The target is an HD-GYP domain-containing protein from Xanthomonadaceae.

Target sequence: MSFDPSPDFTEIACSLESLALAIEVRDAYTRGHCDRTGRIARALGQCFDLDAAQLEQLELAAHFHDVGKIGVPDRVLLHPGTVPDDDWPAIRAHSALGERIFLASGHEHAVEVARLIRHHHEAMDGSGYPDGLAGDAIPLGARLLRVADSYDAMTTRRTYAEARPHDMAMRILHGEQDGKIDPEVFRVFERLMRDTALRDG

Starting minibinder sequence: LRERSPRYRRYRKRALSLSDEEIERYLDRQIRNFRKLLKVIRRLVADEESDEDLKELDKRLERLFRDFIEVMREIYEERQRR

Predicted complex (target, then binder):
Amino acid sequence: MSFDPSPDFTEIACSLESLALAIEVRDAYTRGHCDRTGRIARALGQCFDLDAAQLEQLELAAHFHDVGKIGVPDRVLLHPGTVPDDDWPAIRAHSALGERIFLASGHEHAVEVARLIRHHHEAMDGSGYPDGLAGDAIPLGARLLRVADSYDAMTTRRTYAEARPHDMAMRILHGEQDGKIDPEVFRVFERLMRDTALRDG
Amino acid sequence: LRERSPRYRRYRKRALSLSDEEIERYLDRQIRNFRKLLKVIRRLVADEESDEDLKELDKRLERLFRDFIEVMREIYEERQRR
Repeated sequence: MSFDPSPDFTEIACSLESLALAIEVRDAYTRGHCDRTGRIARALGQCFDLDAAQLEQLELAAHFHDVGKIGVPDRVLLHPGTVPDDDWPAIRAHSALGERIFLASGHEHAVEVARLIRHHHEAMDGSGYPDGLAGDAIPLGARLLRVADSYDAMTTRRTYAEARPHDMAMRILHGEQDGKIDPEVFRVFERLMRDTALRDG
Repeated sequence: LRERSPRYRRYRKRALSLSDEEIERYLDRQIRNFRKLLKVIRRLVADEESDEDLKELDKRLERLFRDFIEVMREIYEERQRR
């Protein structure tokens, strides 16, 4: 595993790993999701020539991007099927809460990482959340993280959904290039994922 | 043997590498720090949620704390058997 907490973490930052562990205890999908997403995101970041600090920031964001789900009510988070319109504000709030939790950690990269966590659900056409950022206003790391996160979510078995094959996940992401995900990121991701080691992880 | 996450396995490996004096201090620190983090999270949400949503959050935080304690106990017990 490539992720290690920084020695500069405050007592709250050291507890982020414990929070993530507690969340993962309950759900087979959640077990390993952040680690797999982190490996994919790091490999993708290397293709975009991110430096060592940026890669660390991206991996940290991947490992902790879902901590804000602690603030989503169980009735909303665990709802099978389509999310009712009245519940979407609660789901959308998790990325902003995740940002605030990570900022409280005092990590030397806290501002940069929290920014990636906040924006990892933004969409290139501005239809995403929480701020409705569009295009290049979305940090590159958040655009990379979104693709890695979406792929892992589709290709990993979940309580209410079967894992989708690699080819189906890629077709779905291909279709999202026209509004949701960055087309340049997807083209690089498509070449990267020819490496089957990243698919198996 | 267990279908546990890479994160769980890292905690377990660290716990197995610690001395008898170190392990109890380490686990106590993890538990105290986790409780402090949950209090911080509670404060972050407090001004933005209804009383009813805060009660639901409190129940969820209590459940997460119990689950974390159970994991720490499991790791401690496994270490003591070795």

All structures and binding changes here are computed predictions, not measurements.

The combination of Y11N, R60M and R63Y is likely a setback for predicted binding. In the starting design, binder Y11 lies against target E17 and L21 and hydrogen-bonds to target S18, while both arginines form salt bridges with target D74. The variant cannot be placed reliably, so its contacts offer no explanation. The starting design remains the current lead.

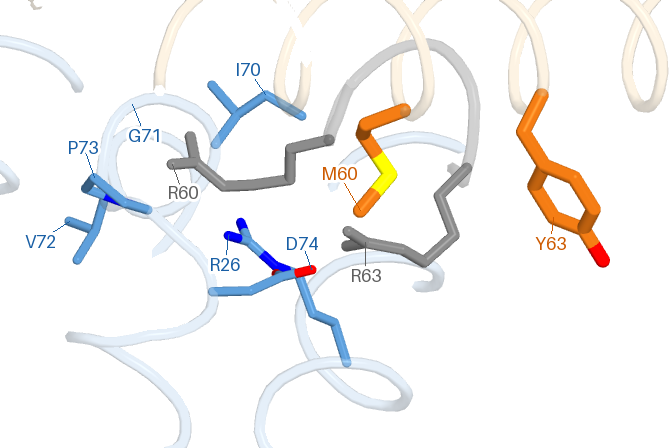
R60M and R63Y near target R26, I70 and D74, with old side chains in gray, new ones in orange and target residues in blue. Throughout, dashed lines are the polar contacts of just the one model drawn; the discussion ignores those that don't recur across predictions.

The R60V and D67K variant is set against the current lead, and its predicted binding is inferior. Binder V60 touches target R26 and I70 but gives up the salt bridge to target D74 and the hydrogen bonds to the target backbone. Binder K67 loses the pairing with target R26 and puts a positive charge near it, a plausible further cost.

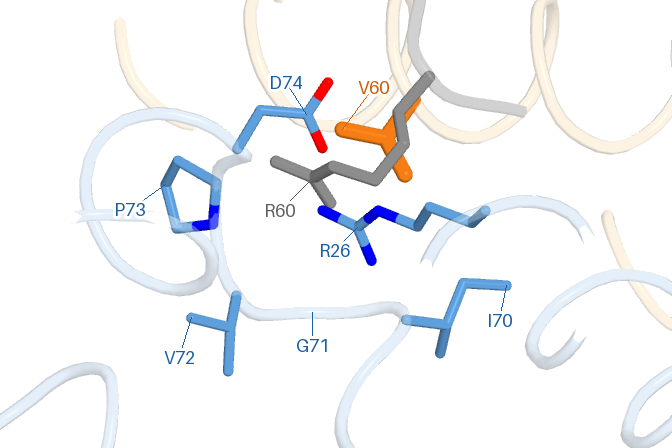
R60V beside target R26, I70 and D74.

The binder is changed by R10L, R60Y and R63T, and the predicted outcome for binding is a decline. The replaced arginines form salt bridges with target E17, D35 and D74, which neutral side chains cannot reproduce. With no dependable model of this complex, the cause stays uncertain.

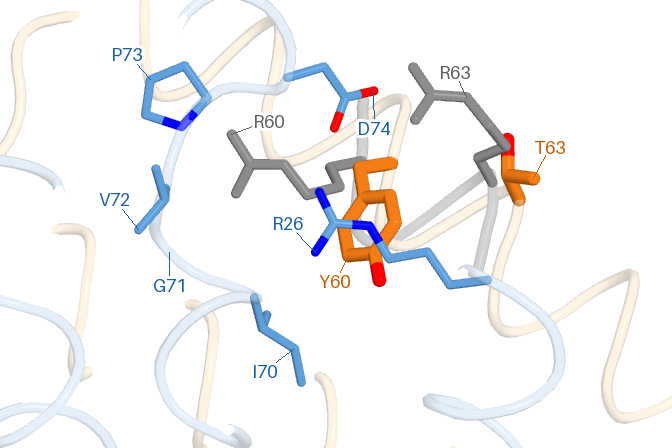
R60Y and R63T near target R26, I70 and D74.

If Y8W, L37E and R63K are made, binding is expected to be poorer. Binder W8 still meets target L21, but binder K63 loses the salt bridge to target D74. Binder E37 hydrogen-bonds to the backbone of target S15 while leaving target L16 and L19, a nonpolar patch that probably suits leucine better than a carboxylate.

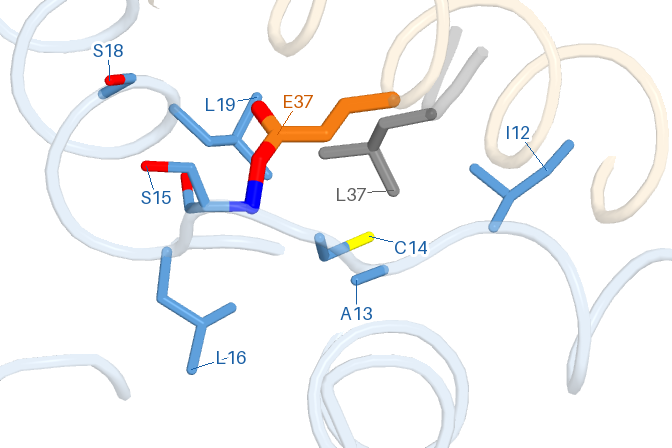
L37E with target C14, S15, L16 and L19.

Together, R7Y, R10K and F68L are likely a wash for predicted binding, and are not kept. Binder Y7 forfeits salt bridges to target E17 and E24, but its ring packs against target H63 and F64, which may compensate. Binder K10 pairs with target E17 but not D35, and binder L68 preserves the contact with target S18.

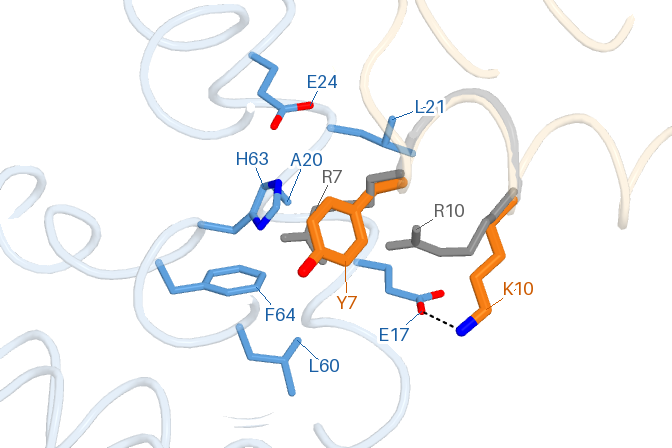
R7Y and R10K near target E17, E24, H63 and F64, with the old binder overlaid on the new pose.

Set against the current lead, the V40Y, E56V and L61V design has inferior modelled binding. Binder Y40 contacts target A104 in place of I12. Binder V56 drops a hydrogen bond to the backbone of target D74, and the shorter binder V61 scarcely reaches target I70. Thinner packing may contribute, though no mutation is isolated.

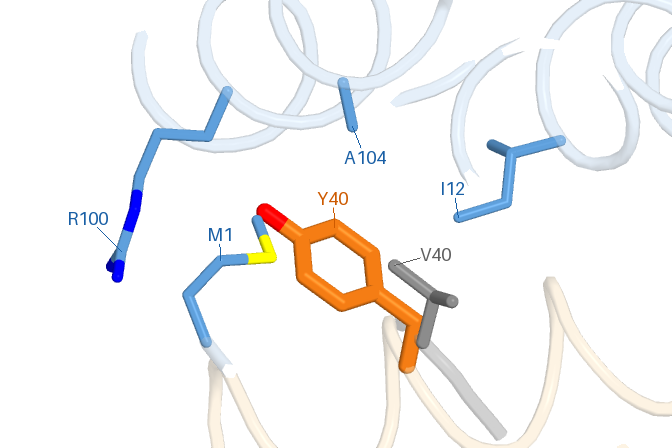
V40Y with target I12, R100 and A104.

The binder receives R4V and P6H, and the computed outcome is essentially no change in binding. Binder V4 gains a contact with target L21, while binder H6 only grazes target D35, where the proline rests. The pose shifts, with gains and losses elsewhere that may cancel. The current lead stands.

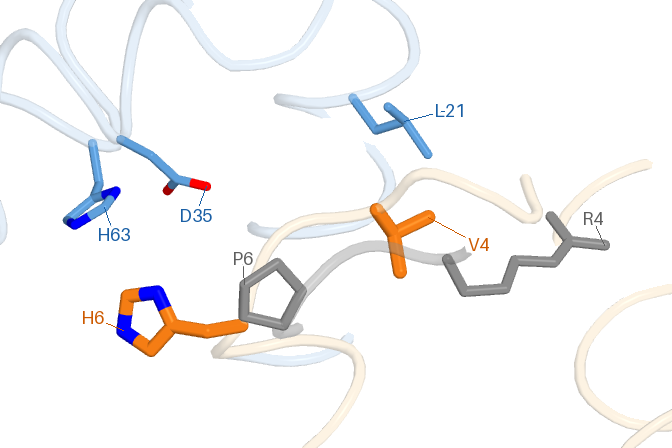
P6H and R4V near target L21, D35 and H63, with the old binder overlaid on the new pose.

If Y11F, L44M and R60V are made, binding is predicted to be better. Binder F11 keeps its contact with target L21 but loses those with target E17 and S18. Binder M44 sits against target R100 and I101 as the leucine does, and binder V60 rests on target R26 without the arginine's polar bonds. These contacts do not readily explain the gain, but R60V's presence here casts suspicion on D67K in the earlier decline. This design becomes the current lead.

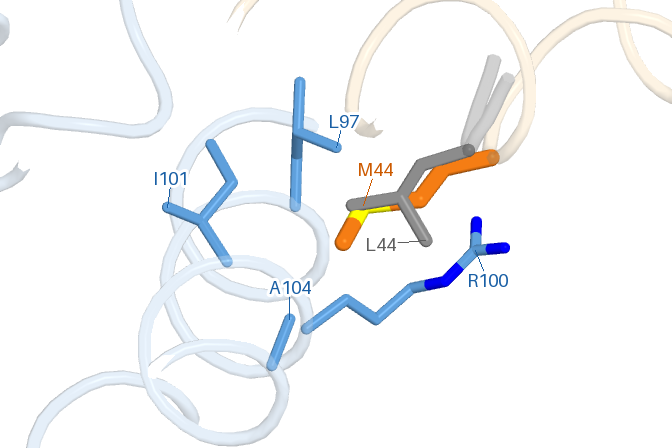
L44M with target L97, R100, I101 and A104.

Adding L1S, R4D and R9Q is likely an improvement in predicted binding. The backbone of binder S1 gains a hydrogen bond to target R31, and binder R10 recovers a salt bridge to target E17. Binder D4 and Q9 make no lasting contact, although less positive charge on this segment may ease its approach to target R31. All three mutations are carried forward.

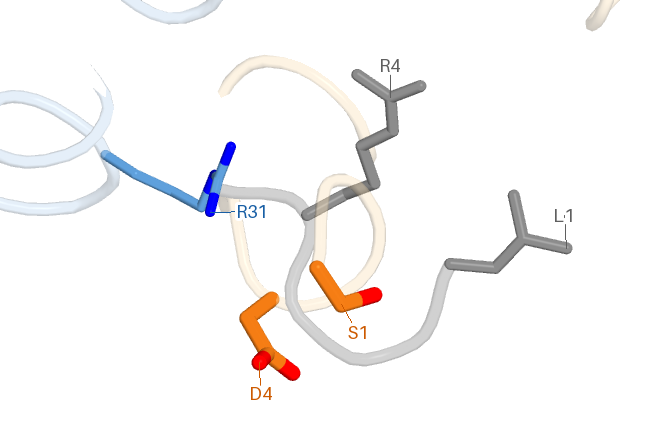
L1S and R4D near target R31, with the old binder overlaid on the new pose.

The F34Y, K36I and L57Q variant is compared with the current lead, and its predicted binding is far inferior. Binder Y34 loses the phenylalanine's contact with target A22, perhaps because a hydroxyl fits this largely nonpolar site poorly. Binder I36 cannot keep the salt bridge to target E11. A new hydrogen bond from binder Q57 to the backbone of target I70 apparently does not compensate.

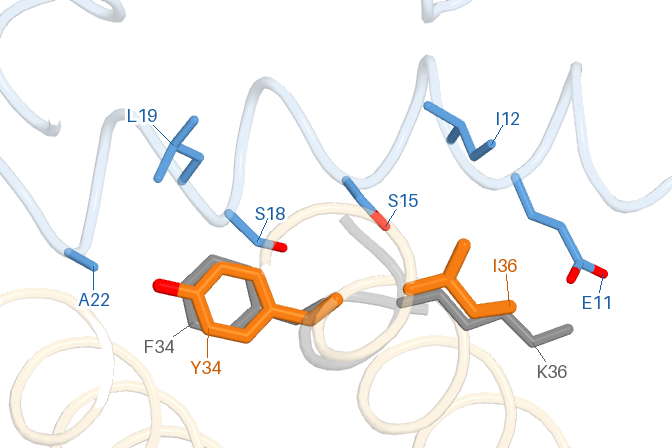
F34Y and K36I with target E11, S18, L19 and A22.

The mutations D4H, Q30F and V40G are introduced, and the modelled outcome for binding is a steep decline. Binder H4 stays clear of the target, and binder F30 settles against target C14. Binder G40 loses the valine's contact with target I12, and glycine may also loosen the second helix. Elsewhere, binder F34 parts from target A22 and binder K36 from target E11.

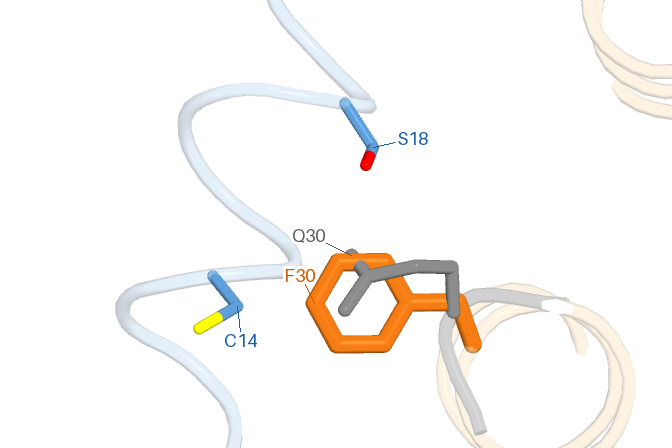
Q30F beside target C14 and S18.

With R7I, Y8F and D67A, binding is expected to be much poorer. Binder I7 retains packing but loses the salt bridges to target E17 and E24 and the hydrogen bond to the backbone of target H63. Binder F8 and A67 leave their contacts unchanged. Since the R7Y design holds level without those bridges, isoleucine may lack the compensation an aromatic ring offers.

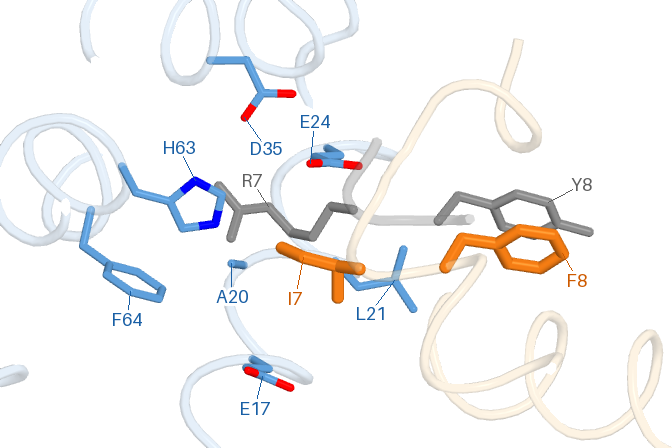
R7I and Y8F with target E17, L21, E24 and H63.

The set R10K, M44D and R63H is likely a major setback for predicted binding. Binder D44 gains a salt bridge to target R100 but surrenders the methionine's packing against target R100 and I101. Binder K10 and H63 lose bridges to target D35 and D74, respectively. R10K also appears in a neutral design, so lost packing at binder position 44 is a reasonable, unproven suspect.

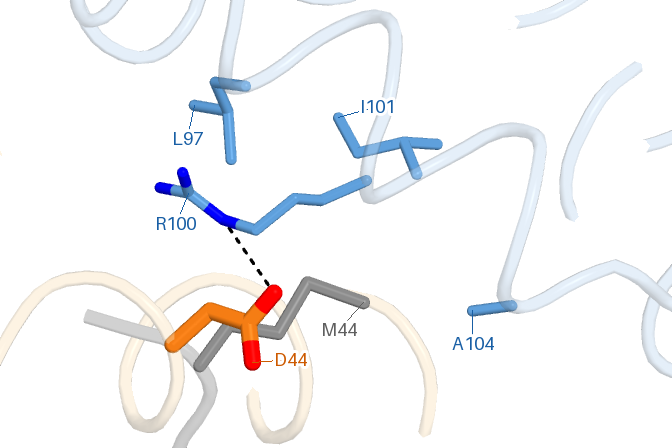
M44D with target L97, R100, I101 and A104.

Set against the current lead, the R2L and R63N variant has superior computed binding. Binder L2 packs against target V25 and R31, which the arginine only brushes. Binder N63 gives up the salt bridge to target D74 but removes a positive charge close to target R26. Closer packing and reduced repulsion may both help, and both mutations are kept.

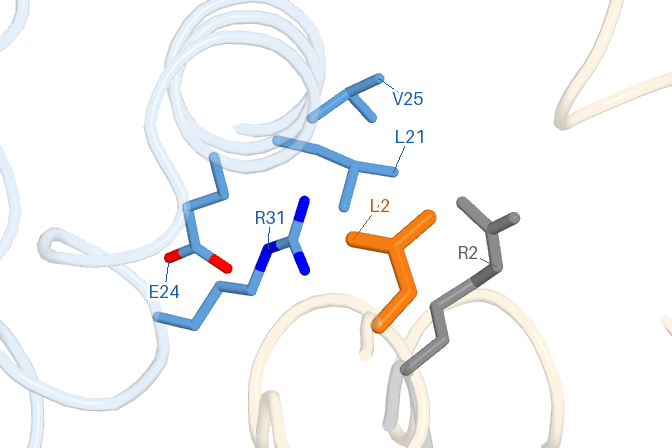
R2L beside target V25 and R31.

The binder is altered by N33K, V60Y and M72Y, and the predicted outcome for binding is a large decline. Binder K33 touches target C14, abandoning the contact with target E11 and the backbone hydrogen bond to target S15. Binder Y60 extends to target D74, and binder Y72 hydrogen-bonds to target S18. Despite these added contacts, the bulkier side chains may disturb how the helices sit.

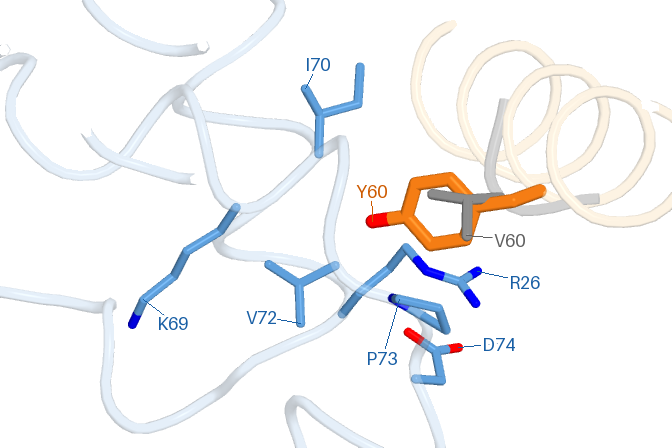
V60Y with target R26, I70 and D74.

If N33L, V40F and L57F are made, binding is expected to be better. Binder L33 preserves the contacts with target E11 and S15, and leucine generally favors a helix more than asparagine does. Binder F40 reaches target A104, whereas the valine has no stable contact by this stage, and binder F57 packs more fully against target I70 and G71. Added nonpolar contact may explain the gain, although binder Y40 also reaches target A104 in a poorer design. This design becomes the current lead.

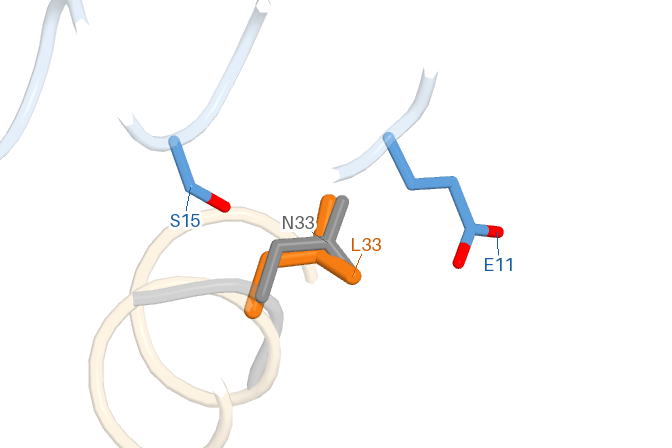
N33L beside target E11 and S15.

Combining E48D, L64S and D67E is likely a wash for predicted binding. Binder D48 keeps the salt bridge to target R100, and binder E67 stays against target V25. Binder S64 loses most of the leucine's packing with target A22, R26 and I70, possibly offset as binder L38 and V60 meet target I70. These mutations are not adopted.

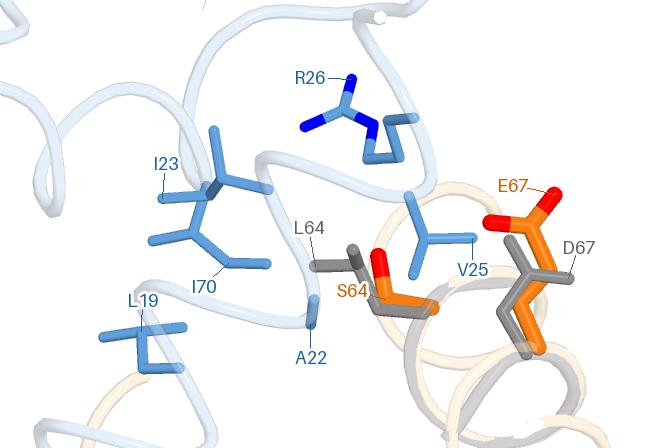
L64S and D67E with target A22, V25, R26 and I70.

The best design overall carries L1S, R2L, R4D, R9Q, Y11F, N33L, V40F, L44M, L57F, R60V and R63N. It is predicted to bind far better than the starting design, and its interface is modelled with confidence.

Final sequence: SLEDSPRYQRFRKRALSLSDEEIERYLDRQIRLFRKLLKFIRRMVADEESDEDLKEFDKVLENLFRDFIEVMREIYEERQRR

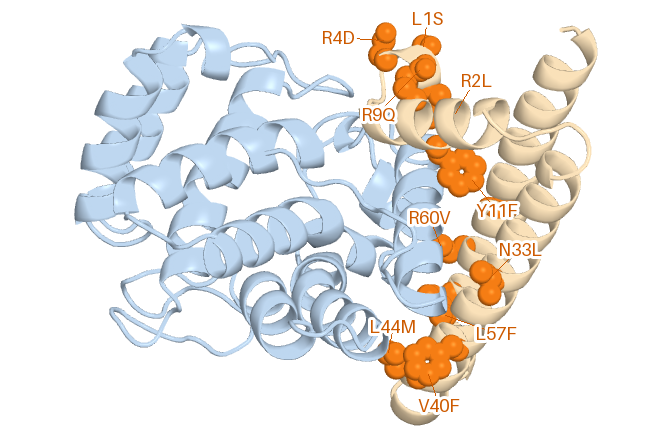
The final complex, with the target in pale blue, the binder in pale orange and side chains that differ from the start as orange spheres.

The predictions favor a binder with a nonpolar center and complementary charges around it, though every preference is inferred from mutations made in groups. At the center, binder F34 and L37 cover target L16, L19 and A22, while binder I41, F57, L61 and L64 gather around target I70. Large nonpolar side chains also suit binder positions 40 and 44, facing target A104 and R100, and binder positions 2 and 11, facing target V25 and L21.

Around this center, binder R7 pairs with target E17 and E24, binder R10 with target D35, and binder R29 with target E11. Acidic binder residues 48 and 56 answer target R100 and R75. Not every salt bridge is needed: near target R26, the favored designs replace the arginines at binder positions 60 and 63 with valine and asparagine, although other neutral residues there appear in poorer designs.

The predictions disfavor designs with a carboxylate at binder position 37 or 44, glycine at 40, isoleucine at 7, lysine at 33 or 67, or tyrosine at 34 or 60. They give little support to trading nonpolar packing for a new hydrogen bond or salt bridge.